The target is a phosphodiesterase from Buchananella hordeovulneris.

Target sequence: MNQRLLSELANFDYYPRAAARMLDLALAGESVADMLVQQSTSIDDEAVRRHLNAMVLTPTRLLLLHVDDLDDEAGAIVVSTDAVALSEISALRVSHGLRDPEGPHGGELTEVTLSIGWRSTRQIEVQPKSCGDPECVAEHGWGGVLLNEDVMVRVTAAADGAAQVRRTSEFAAQLARATAGKR

Starting binder sequence: GSLRLEVDLRFDEDNPDILILTLRDANGNEREVTADIPESEFDYFGDYEFEVDFKENTATLRKIPR

Backbone model:
């Protein structure tokens, strides 16, 4: 097993060995160029739920990992991995929140949002358009909706700490570099 | 009825004002339709309503406001 996977995941104490093993399977022998791990917490009614997300950049792919608790079974989890070829990444948006951007401190990074979109086959449904007149025989064309599919990571200094914000910005820069020549 | 399609998007290599939509039906038949939308105006993270004319192989897109 790639040792960087476990060392990064172990910092979060949320099933790190299981997550590392599943991510290592998805890694399929590639090297780890960069890795970002983020734990988040959500509150659903009176339940506190923990989530673990990881991104792994390889020479050829972006790997995405998500760990969830199973609702009906204590100690049980689902670990999901996705693999996206770097050549399939069509859009990368990085938003930086800055405090005092022109001040004497040169700006303080307080937030990073990373949005990643990729070229993928999407399923859509189209239907004949009508004017609402049941007796109308005019051809009105076909209409549908094209919804974007993406992944978004938002990290703030207030919620996640300044170190995690910097780490996310560094990961975004490495991802931007890895995709810059692929289009 | 409605049609269920798969779609891939790309801008034309020679003309960045033309978006090419490759539509594929359940039987694997493909067709390309085009929309006149400059790449500079296309929001890769936006949602769009689209209207397709299968006779002319053209489409129009309108961004859904957030």

All structures here, and every judgement that binding rises, falls or holds, are computed rather than measured.

What does replacing the binder's leucine 5 with glutamate, tyrosine 48 with histidine and glutamate 51 with asparagine do to the interaction? Leu5 pairs backbones with target Ile124 and packs against Val126, Tyr48 pairs with Leu146, and Glu51 forms a salt bridge with Lys129.

Result: It is predicted to loosen, and no reliable pose emerges. A charge beside hydrophobic Val126 may be costly, but the three effects cannot be separated.

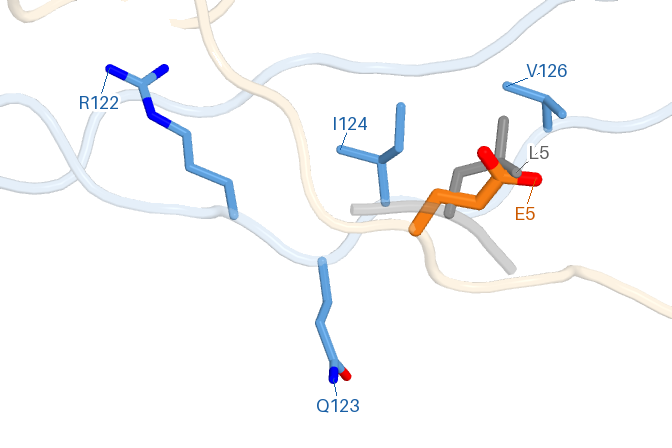
Leucine 5 to glutamate near target Ile124 and Val126, with the old side chain gray, the new one orange and target residues blue. Each close-up shows one of several predicted models, with close polar atoms joined by dashes; only those that persist from model to model count as bonds in the text.

Is changing binder arginine 4 to phenylalanine worth it? Arg4 only grazes target Gln123, Ile124 and Glu125.

Result: Not for binding; little change is expected. Phe4 rests against Val126, but binder Leu3 and Leu5 lose their hold on that residue, so the gain and losses may cancel.

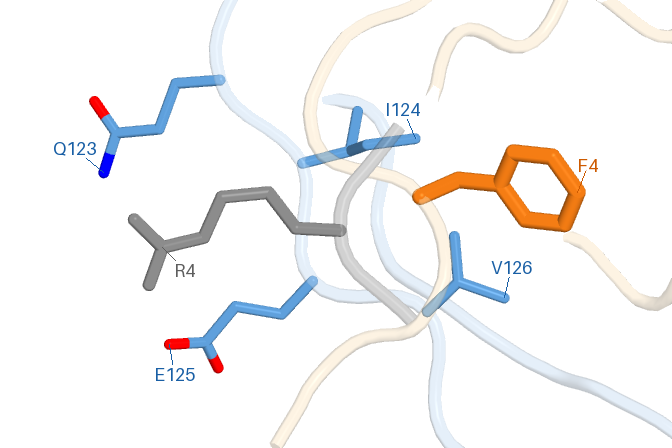
Arginine 4 to phenylalanine, with target Gln123 through Val126.

Does changing binder glycine 1 to tyrosine cost anything? Gly1 brushes target Pro128 and Trp142.

Result: No cost is predicted; binding holds. Tyr1 lies against Trp142, though a contact from a probably mobile chain end may add little. The starting sequence remains the working design.

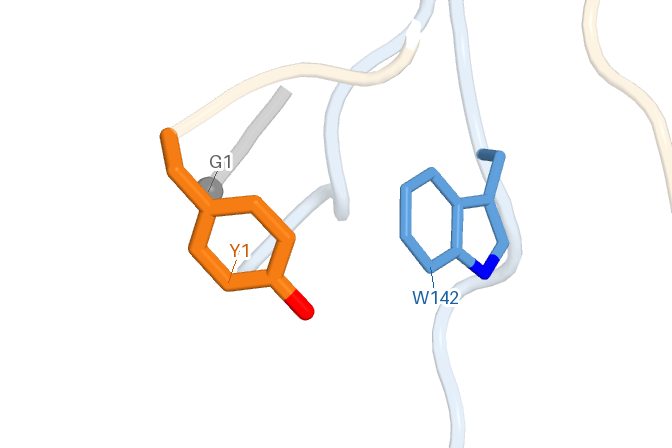
Glycine 1 to tyrosine, beside target Trp142.

Does changing binder phenylalanine 45 to threonine compromise recognition? Phe45 nestles among target Ala91, Leu92, Arg93, Ser115, Ile116 and Asp150.

Result: No, predicted recognition is about the same. Thr45 gives up that packing and makes a backbone hydrogen bond to Asn148, which may compensate. The working design keeps Phe45.

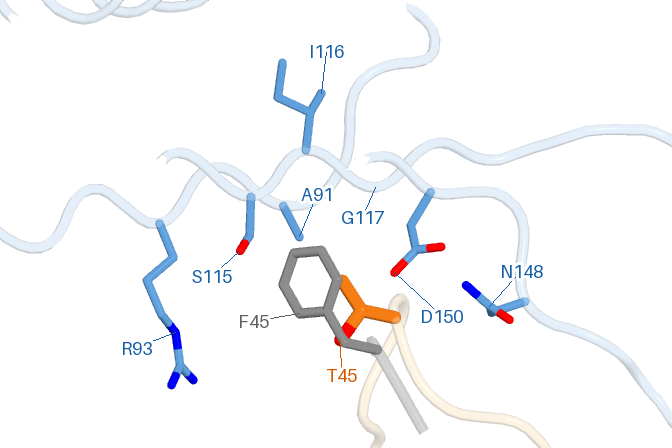
Phenylalanine 45 to threonine, with target Ala91, Arg93, Ile116 and Asn148.

Is binding diminished when binder aspartate 47 becomes glutamine? Asp47, in a loop, touches target Leu147 and hydrogen-bonds to the backbone of Asn148.

Result: No, it is predicted to be essentially undiminished. Gln47 retains the Leu147 contact without the hydrogen bond, and binder Val52 stops packing on Trp142. Neither lost contact seems essential, but Asp47 stays.

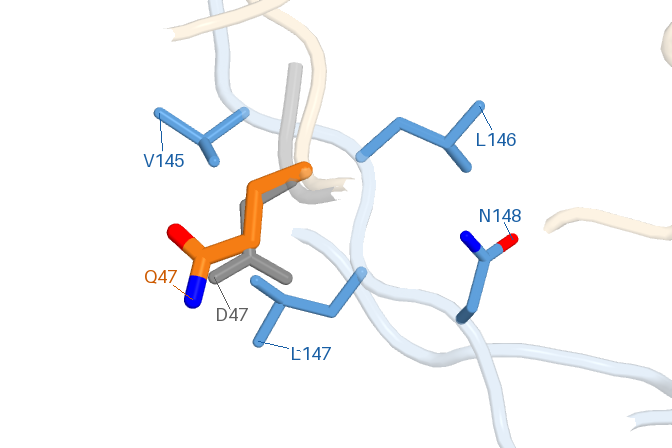
Aspartate 47 to glutamine, near target Leu147 and Asn148.

What happens when binder leucine 5 becomes valine, glutamate 6 aspartate and phenylalanine 45 tyrosine? Leu5 contacts target Ile124 and Val126, Glu6 touches Thr121, and Phe45 occupies the patch around Ala91 and Ile116.

Result: The modelled interaction weakens, with no dependable pose. Shorter side chains may reach less well, or the added hydroxyl may crowd the patch; no single replacement can be blamed.

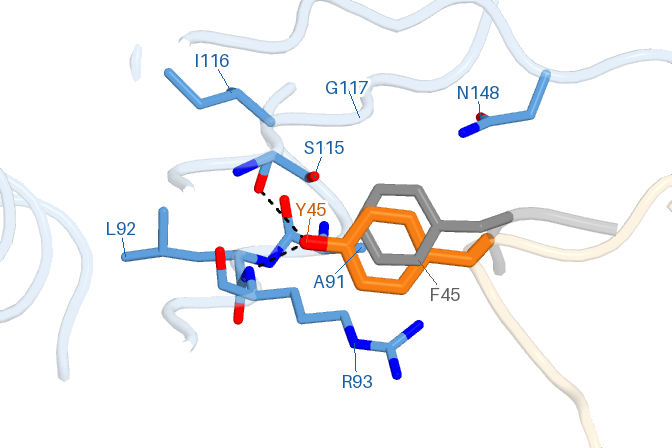
Phenylalanine 45 to tyrosine, among target Ala91, Arg93, Ser115 and Ile116.

Is changing binder tyrosine 44 to histidine worthwhile? This loop residue leans on target Ala91.

Result: Probably, yes; a gain in binding is predicted. His44 keeps that contact and hydrogen-bonds to the backbone of Ser90. Binder Phe45 also reaches Gly117, while Glu6 and Val52 lose packing on Thr121 and Trp142. A smaller residue may let the loop settle closer. This becomes the working design.

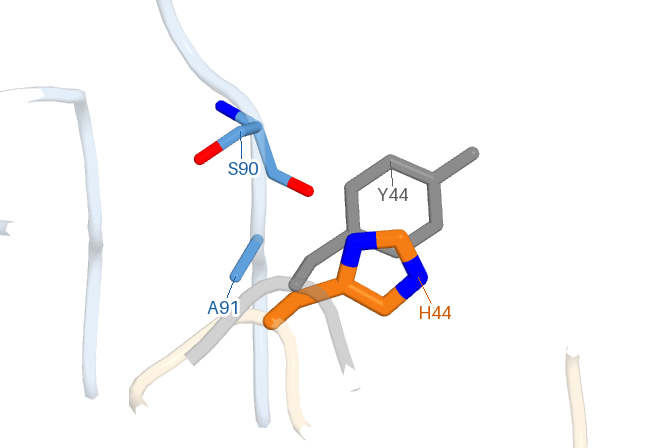
Tyrosine 44 to histidine, beside target Ser90 and Ala91.

Is there a cost to changing binder leucine 3 to phenylalanine, leucine 5 to alanine and phenylalanine 50 to proline? Both leucines bond to the target strand carrying Ile124 and Val126. Phe50 pairs backbones with Gly144 and packs on Ile124, Val126, Val145 and Leu146.

Result: Yes, a large loss is predicted, and the pose becomes uncertain. Proline lacks the backbone NH used in strand pairing and alanine offers little packing, though either leucine replacement or the proline could be responsible.

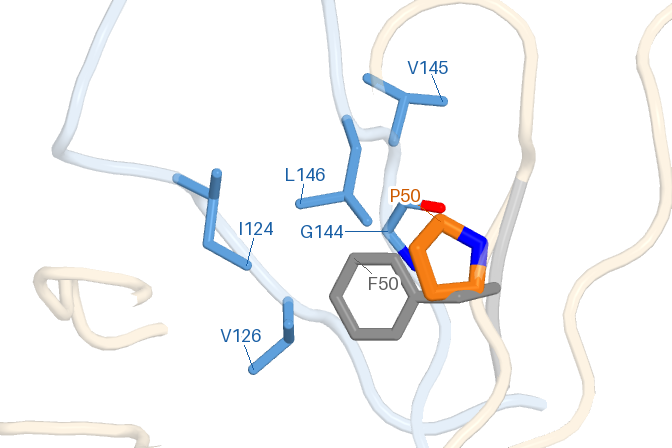
Phenylalanine 50 to proline, with target Ile124, Val126 and Gly144 through Leu146.

Does changing binder glutamate 51 to isoleucine compromise recognition? In the working design, this strand residue touches target Lys129 and Gly141.

Result: No, predicted recognition improves. Ile51 keeps only the Gly141 contact. Elsewhere, binder Glu6 and Asp8 engage Thr121 and the His44 backbone bonds to Asn148, while Phe45 leaves Gly117. Isoleucine favors strand conformations, so it may steady the pairing with the target. The working design takes on Ile51.

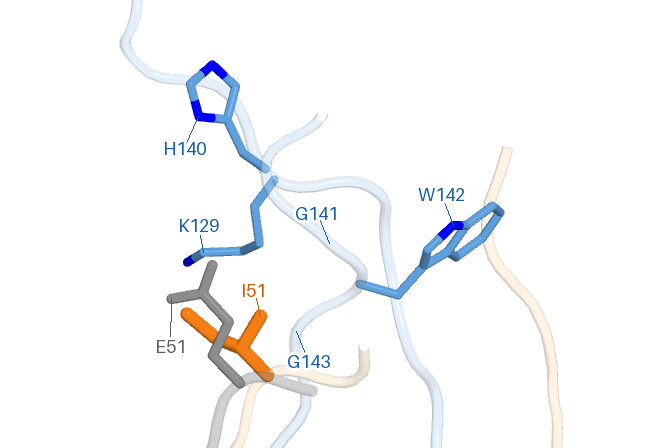
Glutamate 51 to isoleucine, near target Lys129 and Gly141.

Is binding diminished when binder serine 2 becomes glutamate? Ser2 hydrogen-bonds to target Glu125 and sits against Gln127.

Result: Yes, sharply in the prediction, which finds no trustworthy pose. The replacement probably removes a well-fitted hydrogen bond while bringing two negative charges together.

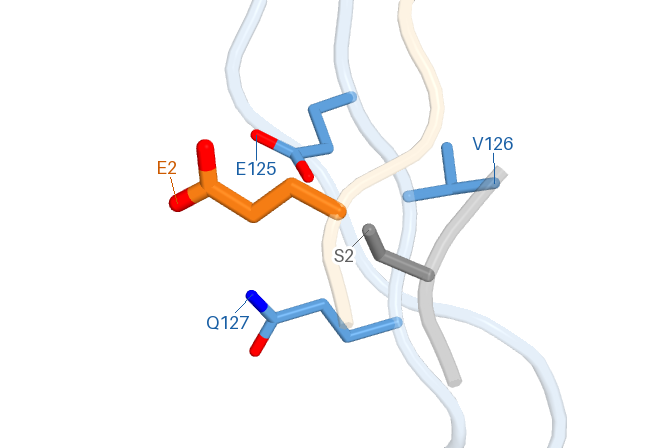
Serine 2 to glutamate, with target Glu125, Val126 and Gln127.

What does changing binder leucine 3 to lysine do to the interaction? Leu3 pairs backbones with target Val126 and packs against it and Trp142.

Result: It is predicted to loosen greatly, leaving no settled pose. Lysine could make the same backbone bond, so the likelier problem is a charged side chain on this hydrophobic surface.

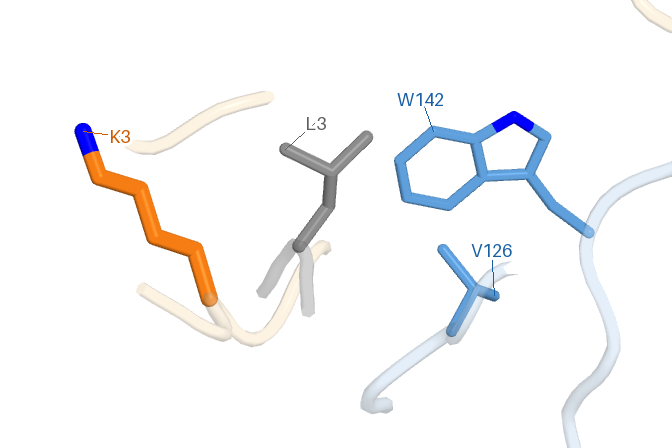
Leucine 3 to lysine, beside target Val126 and Trp142.

Is it worth changing binder serine 2 to threonine? The serine hydrogen-bonds to target Glu125 and also contacts Gln127.

Result: Probably not; binding is predicted to fall steeply. Thr2 instead touches Val145, on another strand, and binder His44 loses its bond to Asn148, suggesting a shifted pose. Threonine retains a hydroxyl, so, taken with the glutamate variant, this hints that the position also needs a small side chain.

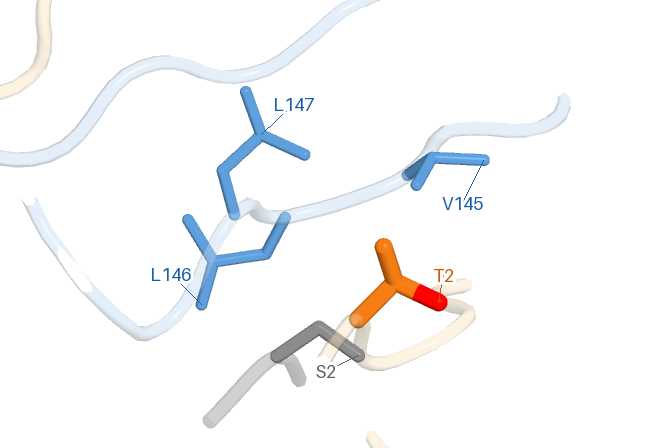
Serine 2 to threonine, with target Val145, Leu146 and Leu147.

Does changing binder phenylalanine 50 to serine cost any binding? Its ring spans target Ile124, Val126 and the Gly144 to Leu146 stretch.

Result: Yes, much of the predicted binding is lost, along with any convincing pose. Unlike proline, serine keeps its backbone NH, which suggests that the large hydrophobic ring matters in itself.

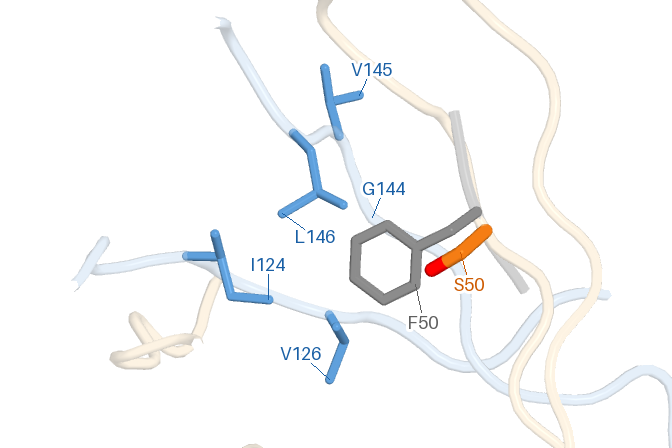
Phenylalanine 50 to serine, facing target Ile124, Val126 and Leu146.

Does changing binder phenylalanine 45 to arginine compromise recognition? Phe45 now contacts target Ala91, Arg93, Ser115, Ile116 and Asp150.

Result: Yes, modelled recognition suffers. Arg45 retains only Ala91, and the bond from binder His44 to Asn148 disappears. Because threonine is tolerated in the starting design, lost packing may not be the whole reason; a long, positive side chain may fit poorly near Arg93. Phe45 stays.

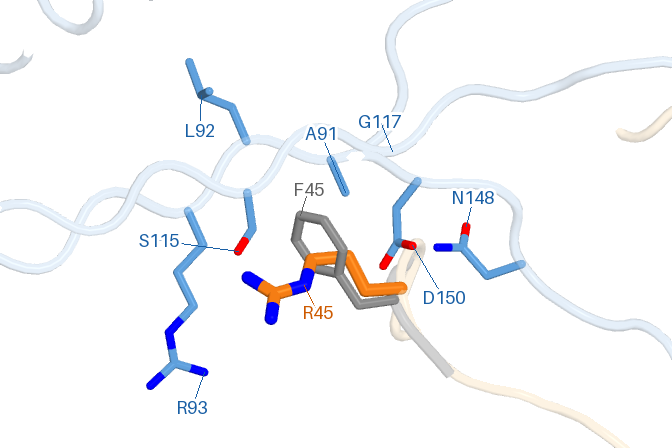
Phenylalanine 45 to arginine, with target Ala91, Arg93 and Asp150.

Is binding diminished when binder leucine 5 becomes tyrosine, glutamate 6 threonine and histidine 44 proline? Leu5 contacts target Ile124 and Val126, Glu6 touches Thr121, and His44 meets Ala91 and Asn148.

Result: No; it is predicted to be enhanced. Tyr5 preserves the Ile124 backbone bond and Val126 packing, Thr6 meets Arg122, and Pro44 stays on Ala91. Binder Gly46 takes over bonding to Asn148, Phe45 regains Gly117, Val7 switches its backbone bond from Arg122 to Arg119, and Asp8 releases Thr121. Tyrosine and threonine suit strands and proline may stiffen the loop, but their contributions are not isolated. All three enter the working design.

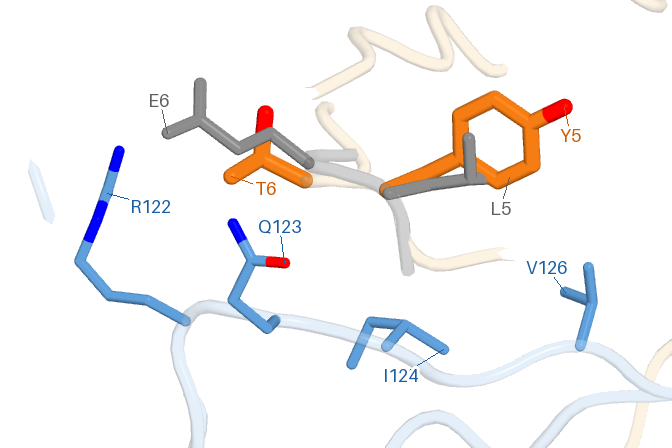
Leucine 5 to tyrosine and glutamate 6 to threonine, along target Arg122 through Val126.

How does changing binder arginine 66 to serine affect the interaction? This terminal residue forms a salt bridge with target Asp150 and hydrogen-bonds to the backbone of Asn148.

Result: The predicted interaction is much looser. Ser66 makes no lasting target contact, probably because it lacks both reach and charge. Binder positions 4 to 6 gain some packing, but Val7 loses Arg119 and Leu146, and Phe45 loses Gly117. Arg66 stays.

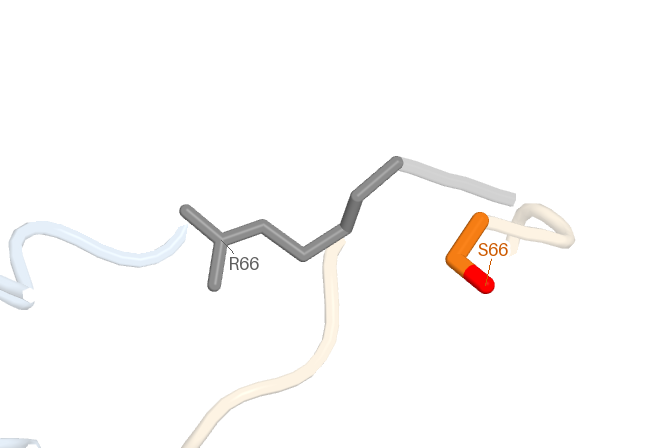
Arginine 66 to serine, with no target residue close enough to be drawn.

The best design carries Tyr5, Thr6, Pro44 and Ile51. It has a confidently modelled interface and is predicted to bind far better than the start.

Final binder sequence: GSLRYTVDLRFDEDNPDILILTLRDANGNEREVTADIPESEFDPFGDYEFIVDFKENTATLRKIPR

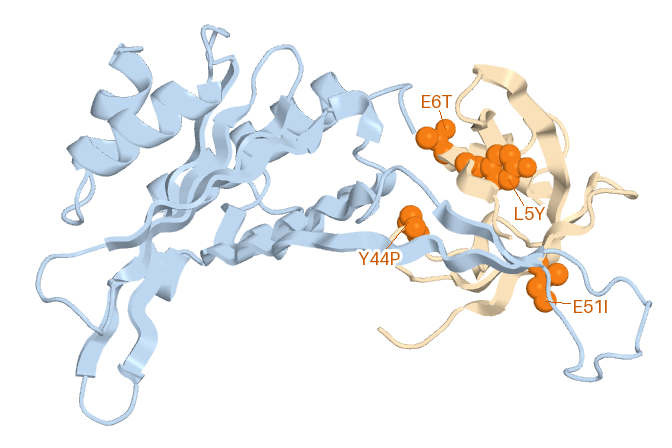
The final complex, with the target pale blue, the binder pale orange and the side chains that differ from the start as orange spheres.

The predictions favor a binder that pairs with two target strands: binder positions 3 and 5 bond to the backbones of Val126 and Ile124, and positions 48, 50 and 52 to Leu146, Gly144 and Trp142. Hydrophobic side chains cover this surface, notably Leu3 and the large ring of Phe50, with leucine or tyrosine at position 5. Isoleucine is preferred over glutamate at 51.

Around that core, the predictions favor a small hydrogen-bonding serine at binder position 2 for target Glu125, and a long, positive arginine at 66 for Asp150. Position 44 does better with histidine than tyrosine and accepts proline alongside Tyr5 and Thr6. Positions 1, 4 and 47 appear forgiving, and 45 takes phenylalanine or threonine. The replacements to avoid are glutamate or threonine at 2, lysine at 3, arginine at 45, and serine at 50 or 66.